The target is the HTH-type transcriptional repressor YtrA, from bacteria.

Target sequence: MNNSNKPVYLKLRDIISDSILDGEYGEGDMLPSVRVFAAEQGANPLTVAKAYQGFQEDGLVTVKRGVGMFVAAGAKNRLRLAQREDFIRNIWPPVERQMKRLDLSIDDLVKSNA

The binder is a 75-residue miniprotein, and its starting sequence is: ENIYVDRVEDFLAMFAGVDYTTVVDGNTTTYTLDFDDVWTLTITVTDGETLTMTLEGLSADGEAEMRFFLNKLRQ

Computed backbone of the complex, before any changes:
Amino acid sequence: MNNSNKPVYLKLRDIISDSILDGEYGEGDMLPSVRVFAAEQGANPLTVAKAYQGFQEDGLVTVKRGVGMFVAAGAKNRLRLAQREDFIRNIWPPVERQMKRLDLSIDDLVKSNA
Amino acid sequence: ENIYVDRVEDFLAMFAGVDYTTVVDGNTTTYTLDFDDVWTLTITVTDGETLTMTLEGLSADGEAEMRFFLNKLRQ
């Protein structure tokens, strides 16, 4: 569904973004090299490079020439803020619309999951 | 003098830990990277005129990524 239509480099970006948000990679930590990540994901190295280029352009990683790519200062907070905005603008409205169709309220969900 | 050579070498910095060979033949410089015998990336720069990139391996995927990077390098 969504994943089958999404460009591979964006799926790779999601994996790294989730790892940063979850604390697997902290500020100043080195990301896996393009070679290692490509092997892990079964992706060609240019696709991985494109994913990493996007993080560099967004200021979420820094490149140390000949060494690797590192999580930039403040990257987790910037990712969190950006993904909160995306959730509110793009993820929540369809969910809210479906809740209205099903006559579900937030209270119903709290009781059901308690 | 050749601004593409500098740009290509900066691009190659993204591939830390991967050795590449460099062959200079007249006004042409060719860089070849091998990714664990699975993919081979070849970049060729001819003095001030052309820049090409090819990726060979198990999958022929990557044409869009090659065009993306060629465009950035050719700015």

Every structure and every binding outcome described here is a computational prediction; nothing was measured in the laboratory.

The first mutant carries two mutations to the starting binder, A to T at position 13 and M to F at position 66. The pair is predicted to be strongly unfavorable for binding, so the starting design stays the current lead. A13 sits on the binder's helix 1 against the target's R65, and M66 on helix 2 against the target's L46. With both changed, the model no longer settles on a reliable placement, so there are no new contacts to read. The larger, more rigid F66 may fit poorly beside L46, but nothing here separates its effect from that of T13.

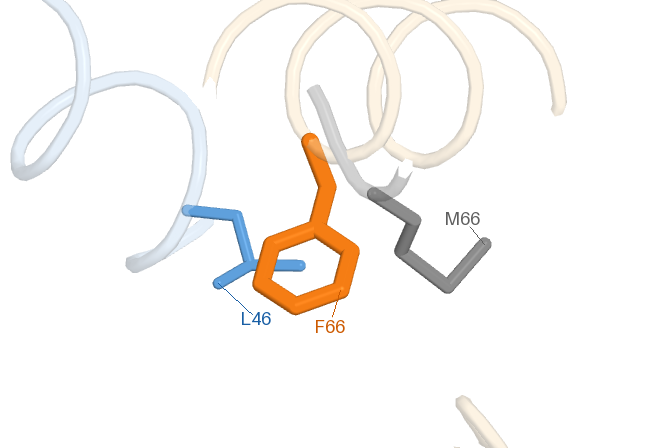
Close-up of M66F, with the mutant laid onto the earlier design's pose; the old side chain is gray, the new one orange and the target's L46 blue. These views use one predicted model apiece and draw its polar contacts as dashes; the text counts only contacts that most of the models share.

The next mutant combines A to L at position 16 with W to M at position 39. Relative to the current lead, it probably binds about the same, and it is not carried forward. In the loop after helix 1, A16 only grazes the target's S33 and its 66–68 stretch, whereas L16 rests firmly on G66 and V67. On strand 3, W39 covers A43, N44 and P45; M39 keeps N44 and P45 and reaches L46. E9 also gains a salt bridge with the target's R65, but F35 lets go of R35, and L41 and M53 let go of L46. The gains and losses plausibly cancel.

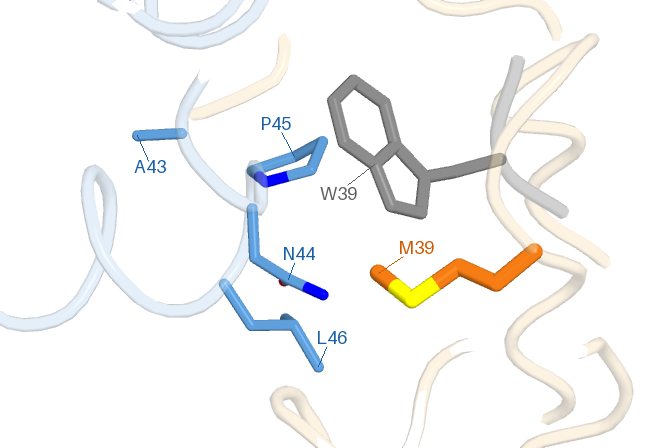
Close-up of W39M, with the target's A43, N44, P45 and L46 drawn.

Now F becomes M at position 15 and F becomes K at position 68, again on the starting design. This double mutation leaves the predicted hold of the binder on the target much looser than the current lead's, and the lead stands. F15, on helix 1, lies against the target's V34 and A49; F68, on helix 2, lies against K50 and Q53. The mutant has no dependable modelled pose. One plausible contributor is K68, which would bring a positive charge close to the target's own K50, though M15 changes at the same time and could share the blame.

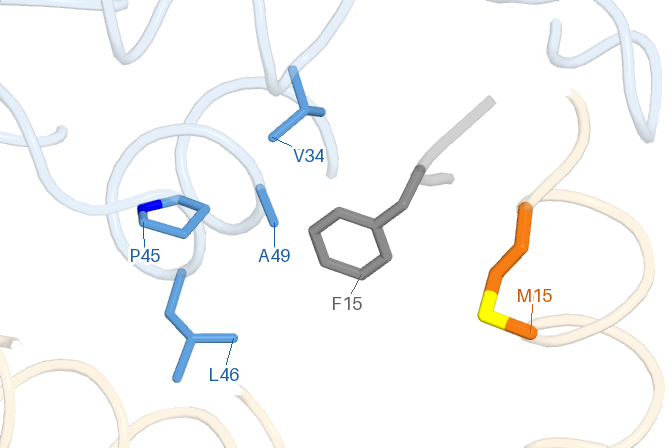
Close-up of F15M, with the mutant laid onto the earlier design's pose and the target's V34, P45, L46 and A49 drawn.

Another mutant pairs E to Y at position 9 with A to E at position 16. Together these are predicted to be strongly unfavorable for binding, and the lead is unchanged. E9, on helix 1, is only lightly in touch with the target's R65, and A16 skims S33, G66, V67 and G68. Once both are replaced, the predicted complex loses its definition. Y9 gives up a negative charge near a positive arginine, while E16 puts a charge beside a small, partly nonpolar patch. Either could hurt, and the mutant cannot say which does.

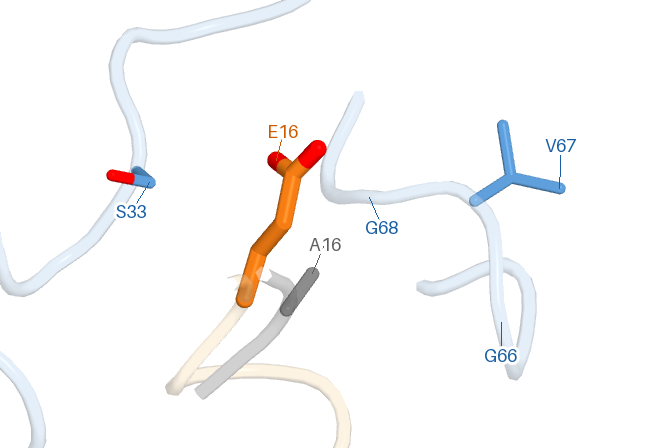
Close-up of A16E, with the target's S33, G66, V67 and G68 drawn.

Next come G to T at position 62 and F to N at position 68. Relative to the current lead, this mutant probably binds much worse, and the starting design remains the one to build on. G62, in a loop, makes only slight contact with the target's N44, so F68 has more to lose: its ring lies over K50 and Q53 from helix 2. Asparagine is smaller and polar and cannot offer the same nonpolar surface, which may be part of the reason the pose becomes unreliable. The contribution of T62 stays unknown.

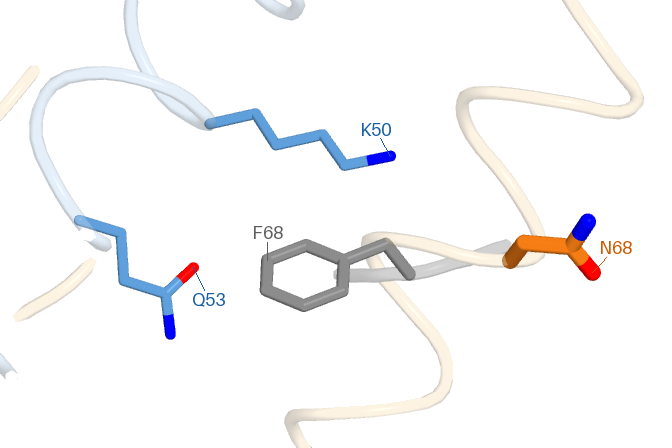
Close-up of F68N, with the target's K50 and Q53 drawn.

The following mutant has D to R at position 6, on helix 1, and V to P at position 18, in the loop that follows it. The two mutations leave the predicted hold of the binder on the target tighter than before, and this becomes the current lead. The binder shifts in its modelled pose. D6 had no steady contact, and R6 now lightly meets the target's R65; V18 leaves R35, and P18 sits loosely near G66 and V67. More striking, E1 and E9 both form salt bridges with R65, while D10 loses its own and W39 gives up N44 and P45. The extra acidic contacts with R65 may explain the gain, but they arrive with the shift and can't be credited to either mutation.

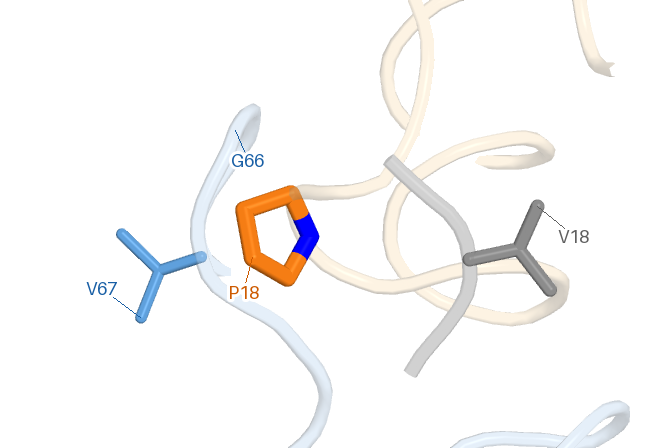
Close-up of V18P, with the old binder laid onto the new pose and the target's G66 and V67 drawn.

On this new lead, V becomes I at position 5 and D becomes E at position 10, both on helix 1. The pair is predicted to be favorable for binding, and it is carried forward. V5 had no lasting contact with the target, while I5 just reaches R65. D10 already lies against V63 and R65, and E10 keeps both neighbors and the same negative charge. R6 now also leans on R65. These are small changes, and the contacts alone don't account clearly for the improvement. A little more side-chain surface around the target's arginine is a reasonable guess.

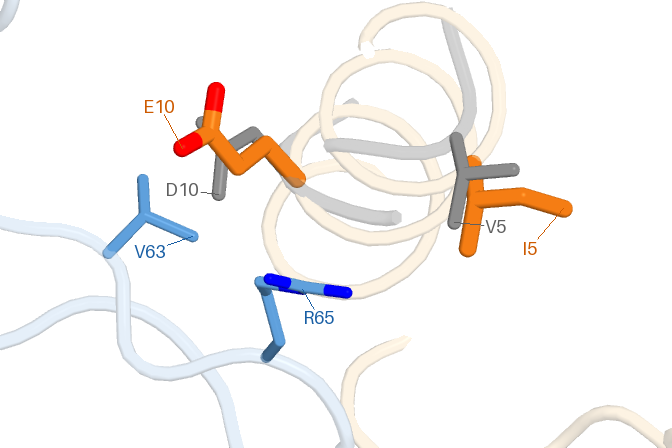
Close-up of D10E and V5I, with the target's V63 and R65 drawn.

Two acidic residues are replaced next: E to F at position 1 and D to P at position 34. Relative to the current lead, the mutant probably binds much worse, and it is dropped. E1, at the start of the chain, holds the target's R65 in a salt bridge; F1 makes no steady contact at all. D34, on strand 2, has a backbone hydrogen bond to the target's R35, and P34 is left with only a faint contact there. F15 does pick up R35, but that doesn't make up the difference. Losing a charge partner for R65 fits the result, though the proline may matter as much.

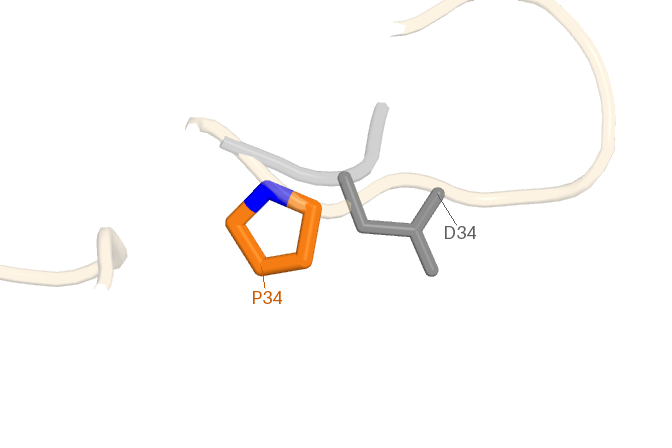
Close-up of D34P; no target residue is close enough to be drawn.

The next mutant has G to D at position 62 and R to Y at position 67. This leaves the predicted hold of the binder on the target as it was, and the lead is kept. G62 has no steady partner on the target, and D62 comes only loosely near N44 and L46. On helix 2, neither R67 nor Y67 touches the target. The one other recorded change is that F15 loses its contact with P45. Residues with so little contact to begin with probably have little influence on binding, even when the swap itself looks drastic.

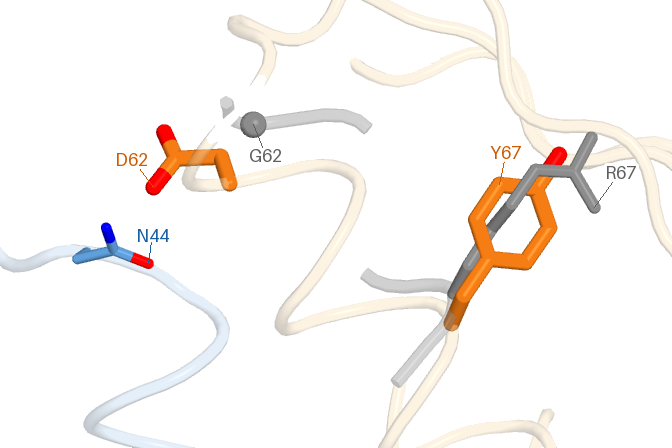
Close-up of G62D and R67Y, with the target's N44 drawn.

Now F becomes L at position 15 and E becomes R at position 65. The combination is predicted to be neutral for binding, so it is not adopted. F15 covers the target's V34, P45 and A49 and shares a backbone hydrogen bond with R35. L15 keeps that bond and V34 but loses P45 and A49. On helix 2, the binder's E65 lies against L46; its replacement, the binder's R65, stays there and adds a hydrogen bond to T47. K72 gains a salt bridge with the target's E57, while A13 loses G68. New polar contacts may be offsetting the lost nonpolar ones.

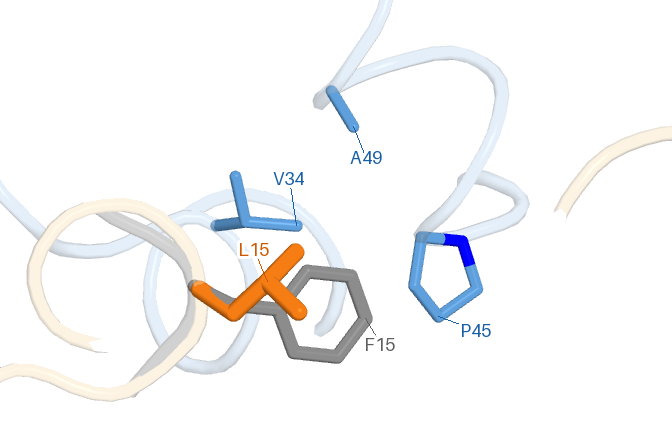
Close-up of F15L, with the target's V34, P45 and A49 drawn.

Position 15 changes again, F to N, together with M to R at position 66. Relative to the current lead, this mutant probably binds much worse, and the lead survives. F15 still has its nonpolar neighbors V34, P45 and A49, and M66 still sits against the target's L46. With N15 and R66 in place, no trustworthy pose emerges. Both mutations put polar side chains where the target offers mostly nonpolar surface, which is a sensible explanation, although it can't be divided between the two.

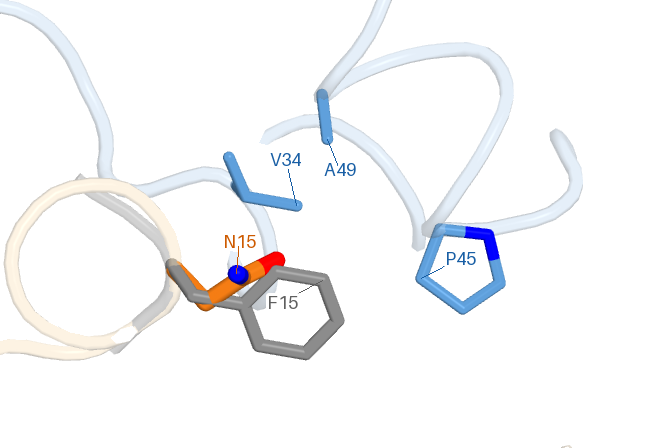
Close-up of F15N, with the target's V34, P45 and A49 drawn.

The next mutant takes F to M at position 15 and F to A at position 35. The pair leaves the predicted hold of the binder on the target tighter, and it becomes the current lead. M15 keeps V34, gives up P45 and A49, and has backbone hydrogen bonds with V34 and R35. On strand 2, A35 stays against R35 but no longer reaches P45. Nearby, D36 gains a salt bridge with R35, and W39 now covers R35 and P45. Some contacts go: E10 with V63, A13 with G68, M14 with V34. The smaller A35 may leave room for W39, but the two mutations can't be separated.

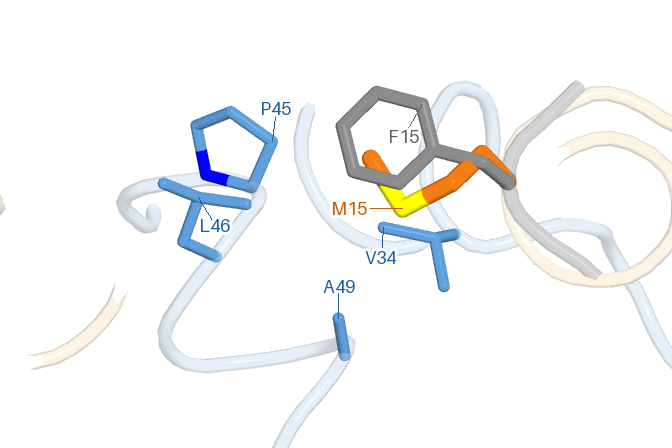
Close-up of F15M, with the target's V34, P45, L46 and A49 drawn.

On that lead, G to D at position 62 is tried with F to K at position 68. The pair is predicted to be unfavorable for binding, and it is set aside. D62 gains a hydrogen bond to the target's N44 and settles against L46, E10 regains V63, and K72 finds a hydrogen bond to Q53. Against that, A13 loses R65 and L55 loses L46. Position 68 has no steady target contact either before or after. The contact changes don't clearly explain the drop, and a list of gains this long is a reminder that counting contacts is not enough.

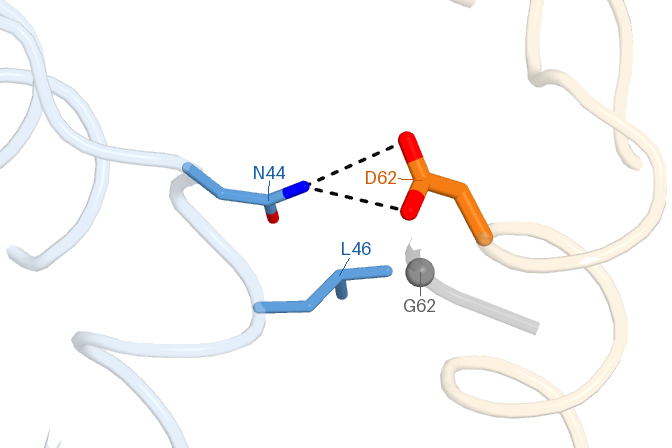
Close-up of G62D, with the target's N44 and L46 drawn.

G62D returns, this time beside A to M at position 35. Relative to the current lead, the mutant probably binds about the same, and the lead does not change. M35 keeps A35's contact with the target's R35 and adds P45, while D62, like G62, stays only loosely near N44 and L46. E10 regains V63 and D36 lies more closely against R35, but W39 loses both R35 and P45, and L55 loses L46. The longer M35 may simply be taking over surface that W39 had covered.

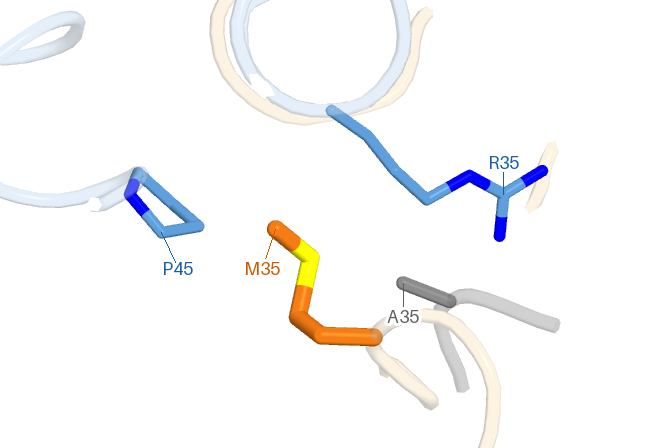
Close-up of A35M, with the target's R35 and P45 drawn.

Next, E becomes N at position 9 and L becomes V at position 33. This leaves the predicted hold of the binder on the target much looser, and the lead stays. E9 both lies against the target's R65 and forms a salt bridge with it; N9 keeps the contact but not the salt bridge. On strand 2, L33 only grazes R35, and V33 loses even that. R6 and E10 also come away from R65, and M14 from A49. E10's new contacts with Q56 and V63, and F11's with L46, don't compensate. The lost charge at position 9 is the likeliest reason, since L33 had little contact to lose.

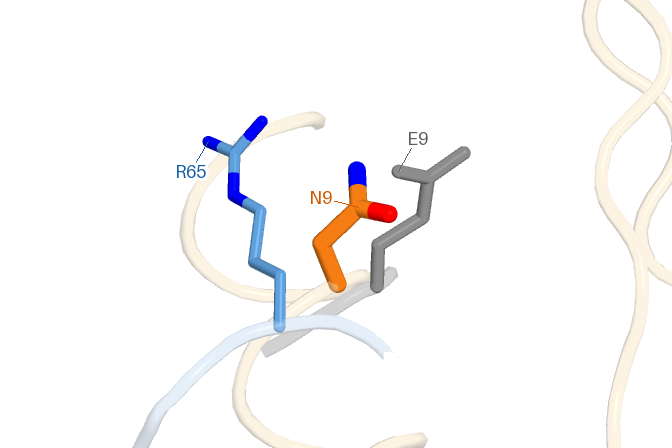
Close-up of E9N, with the target's R65 drawn.

The run ends with M to W at position 14 and D to G at position 19. Together they are predicted to be strongly unfavorable for binding, and the lead is retained. On helix 1, W14 keeps the backbone hydrogen bond with V34 and the contacts with A49, Y52 and M69, and adds side-chain contact with V34. In the loop, D19 loses its salt bridge with the target's R35, leaving G19 with a weak contact. W39 also lets go of R35, L55 of L46 and L58 of P45. The missing charge at position 19 is a plausible cause, but the bulk of W14 can't be excluded.

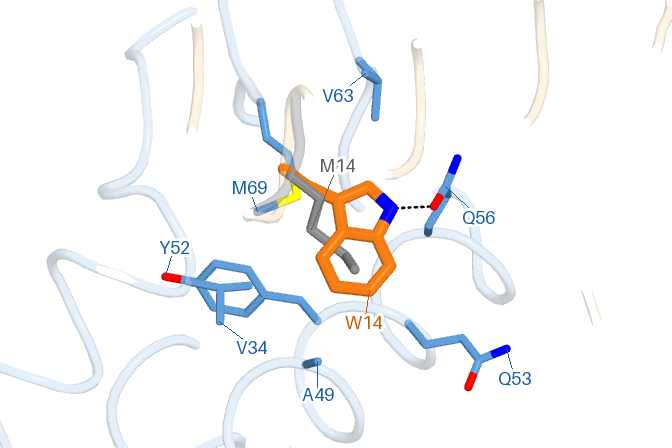
Close-up of M14W, with the target's V34, A49, Y52, Q53, Q56, V63 and M69 drawn.

The overall best is therefore the mutant with M15 and A35, which also carries R6, P18, I5 and E10. It is predicted to bind far better than the starting design.

Final binder sequence: ENIYIRRVEEFLAMMAGPDYTTVVDGNTTTYTLDADDVWTLTITVTDGETLTMTLEGLSADGEAEMRFFLNKLRQ

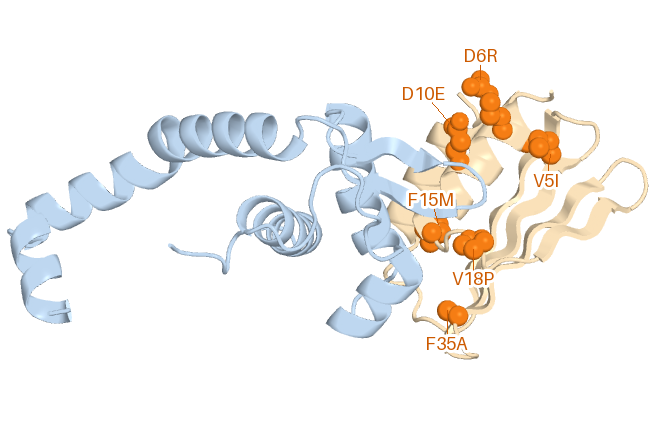
The whole final complex, target pale blue and binder pale orange, with the side chains that differ from the start as orange spheres.

What this target appears to want is negative charge around two arginines and a nonpolar surface between them. For the target's R65, the predictions favor glutamate at binder positions 1 and 9; each mutant that removed one of these fared much worse, though always with a second mutation. Position 10 also suits an acid, and R6 is tolerated beside R65 in the final design despite its like charge. For the target's R35, acids at 19 and 36 supply salt bridges.

Around V34, P45, L46 and A49, the predictions favor nonpolar side chains: M14 and M15 on helix 1, W39 and L55 on the strands, L58 in its loop, and M66 and F69 on helix 2. Position 15 accepts methionine or leucine in some combinations, but asparagine appeared only in a poor one. At 66, both phenylalanine and arginine came in poor pairs, so methionine is the safer choice. K72 is worth keeping as a positively charged partner for the target's E57.

Positions 35 and 62 look more forgiving. At 68, lysine and asparagine appeared only in mutants predicted to be worse, so phenylalanine is best left there, even though its contacts don't fully show why. Above all, the predictions favor avoiding the loss of acids near R35 and R65, and avoiding polar side chains against the nonpolar patch.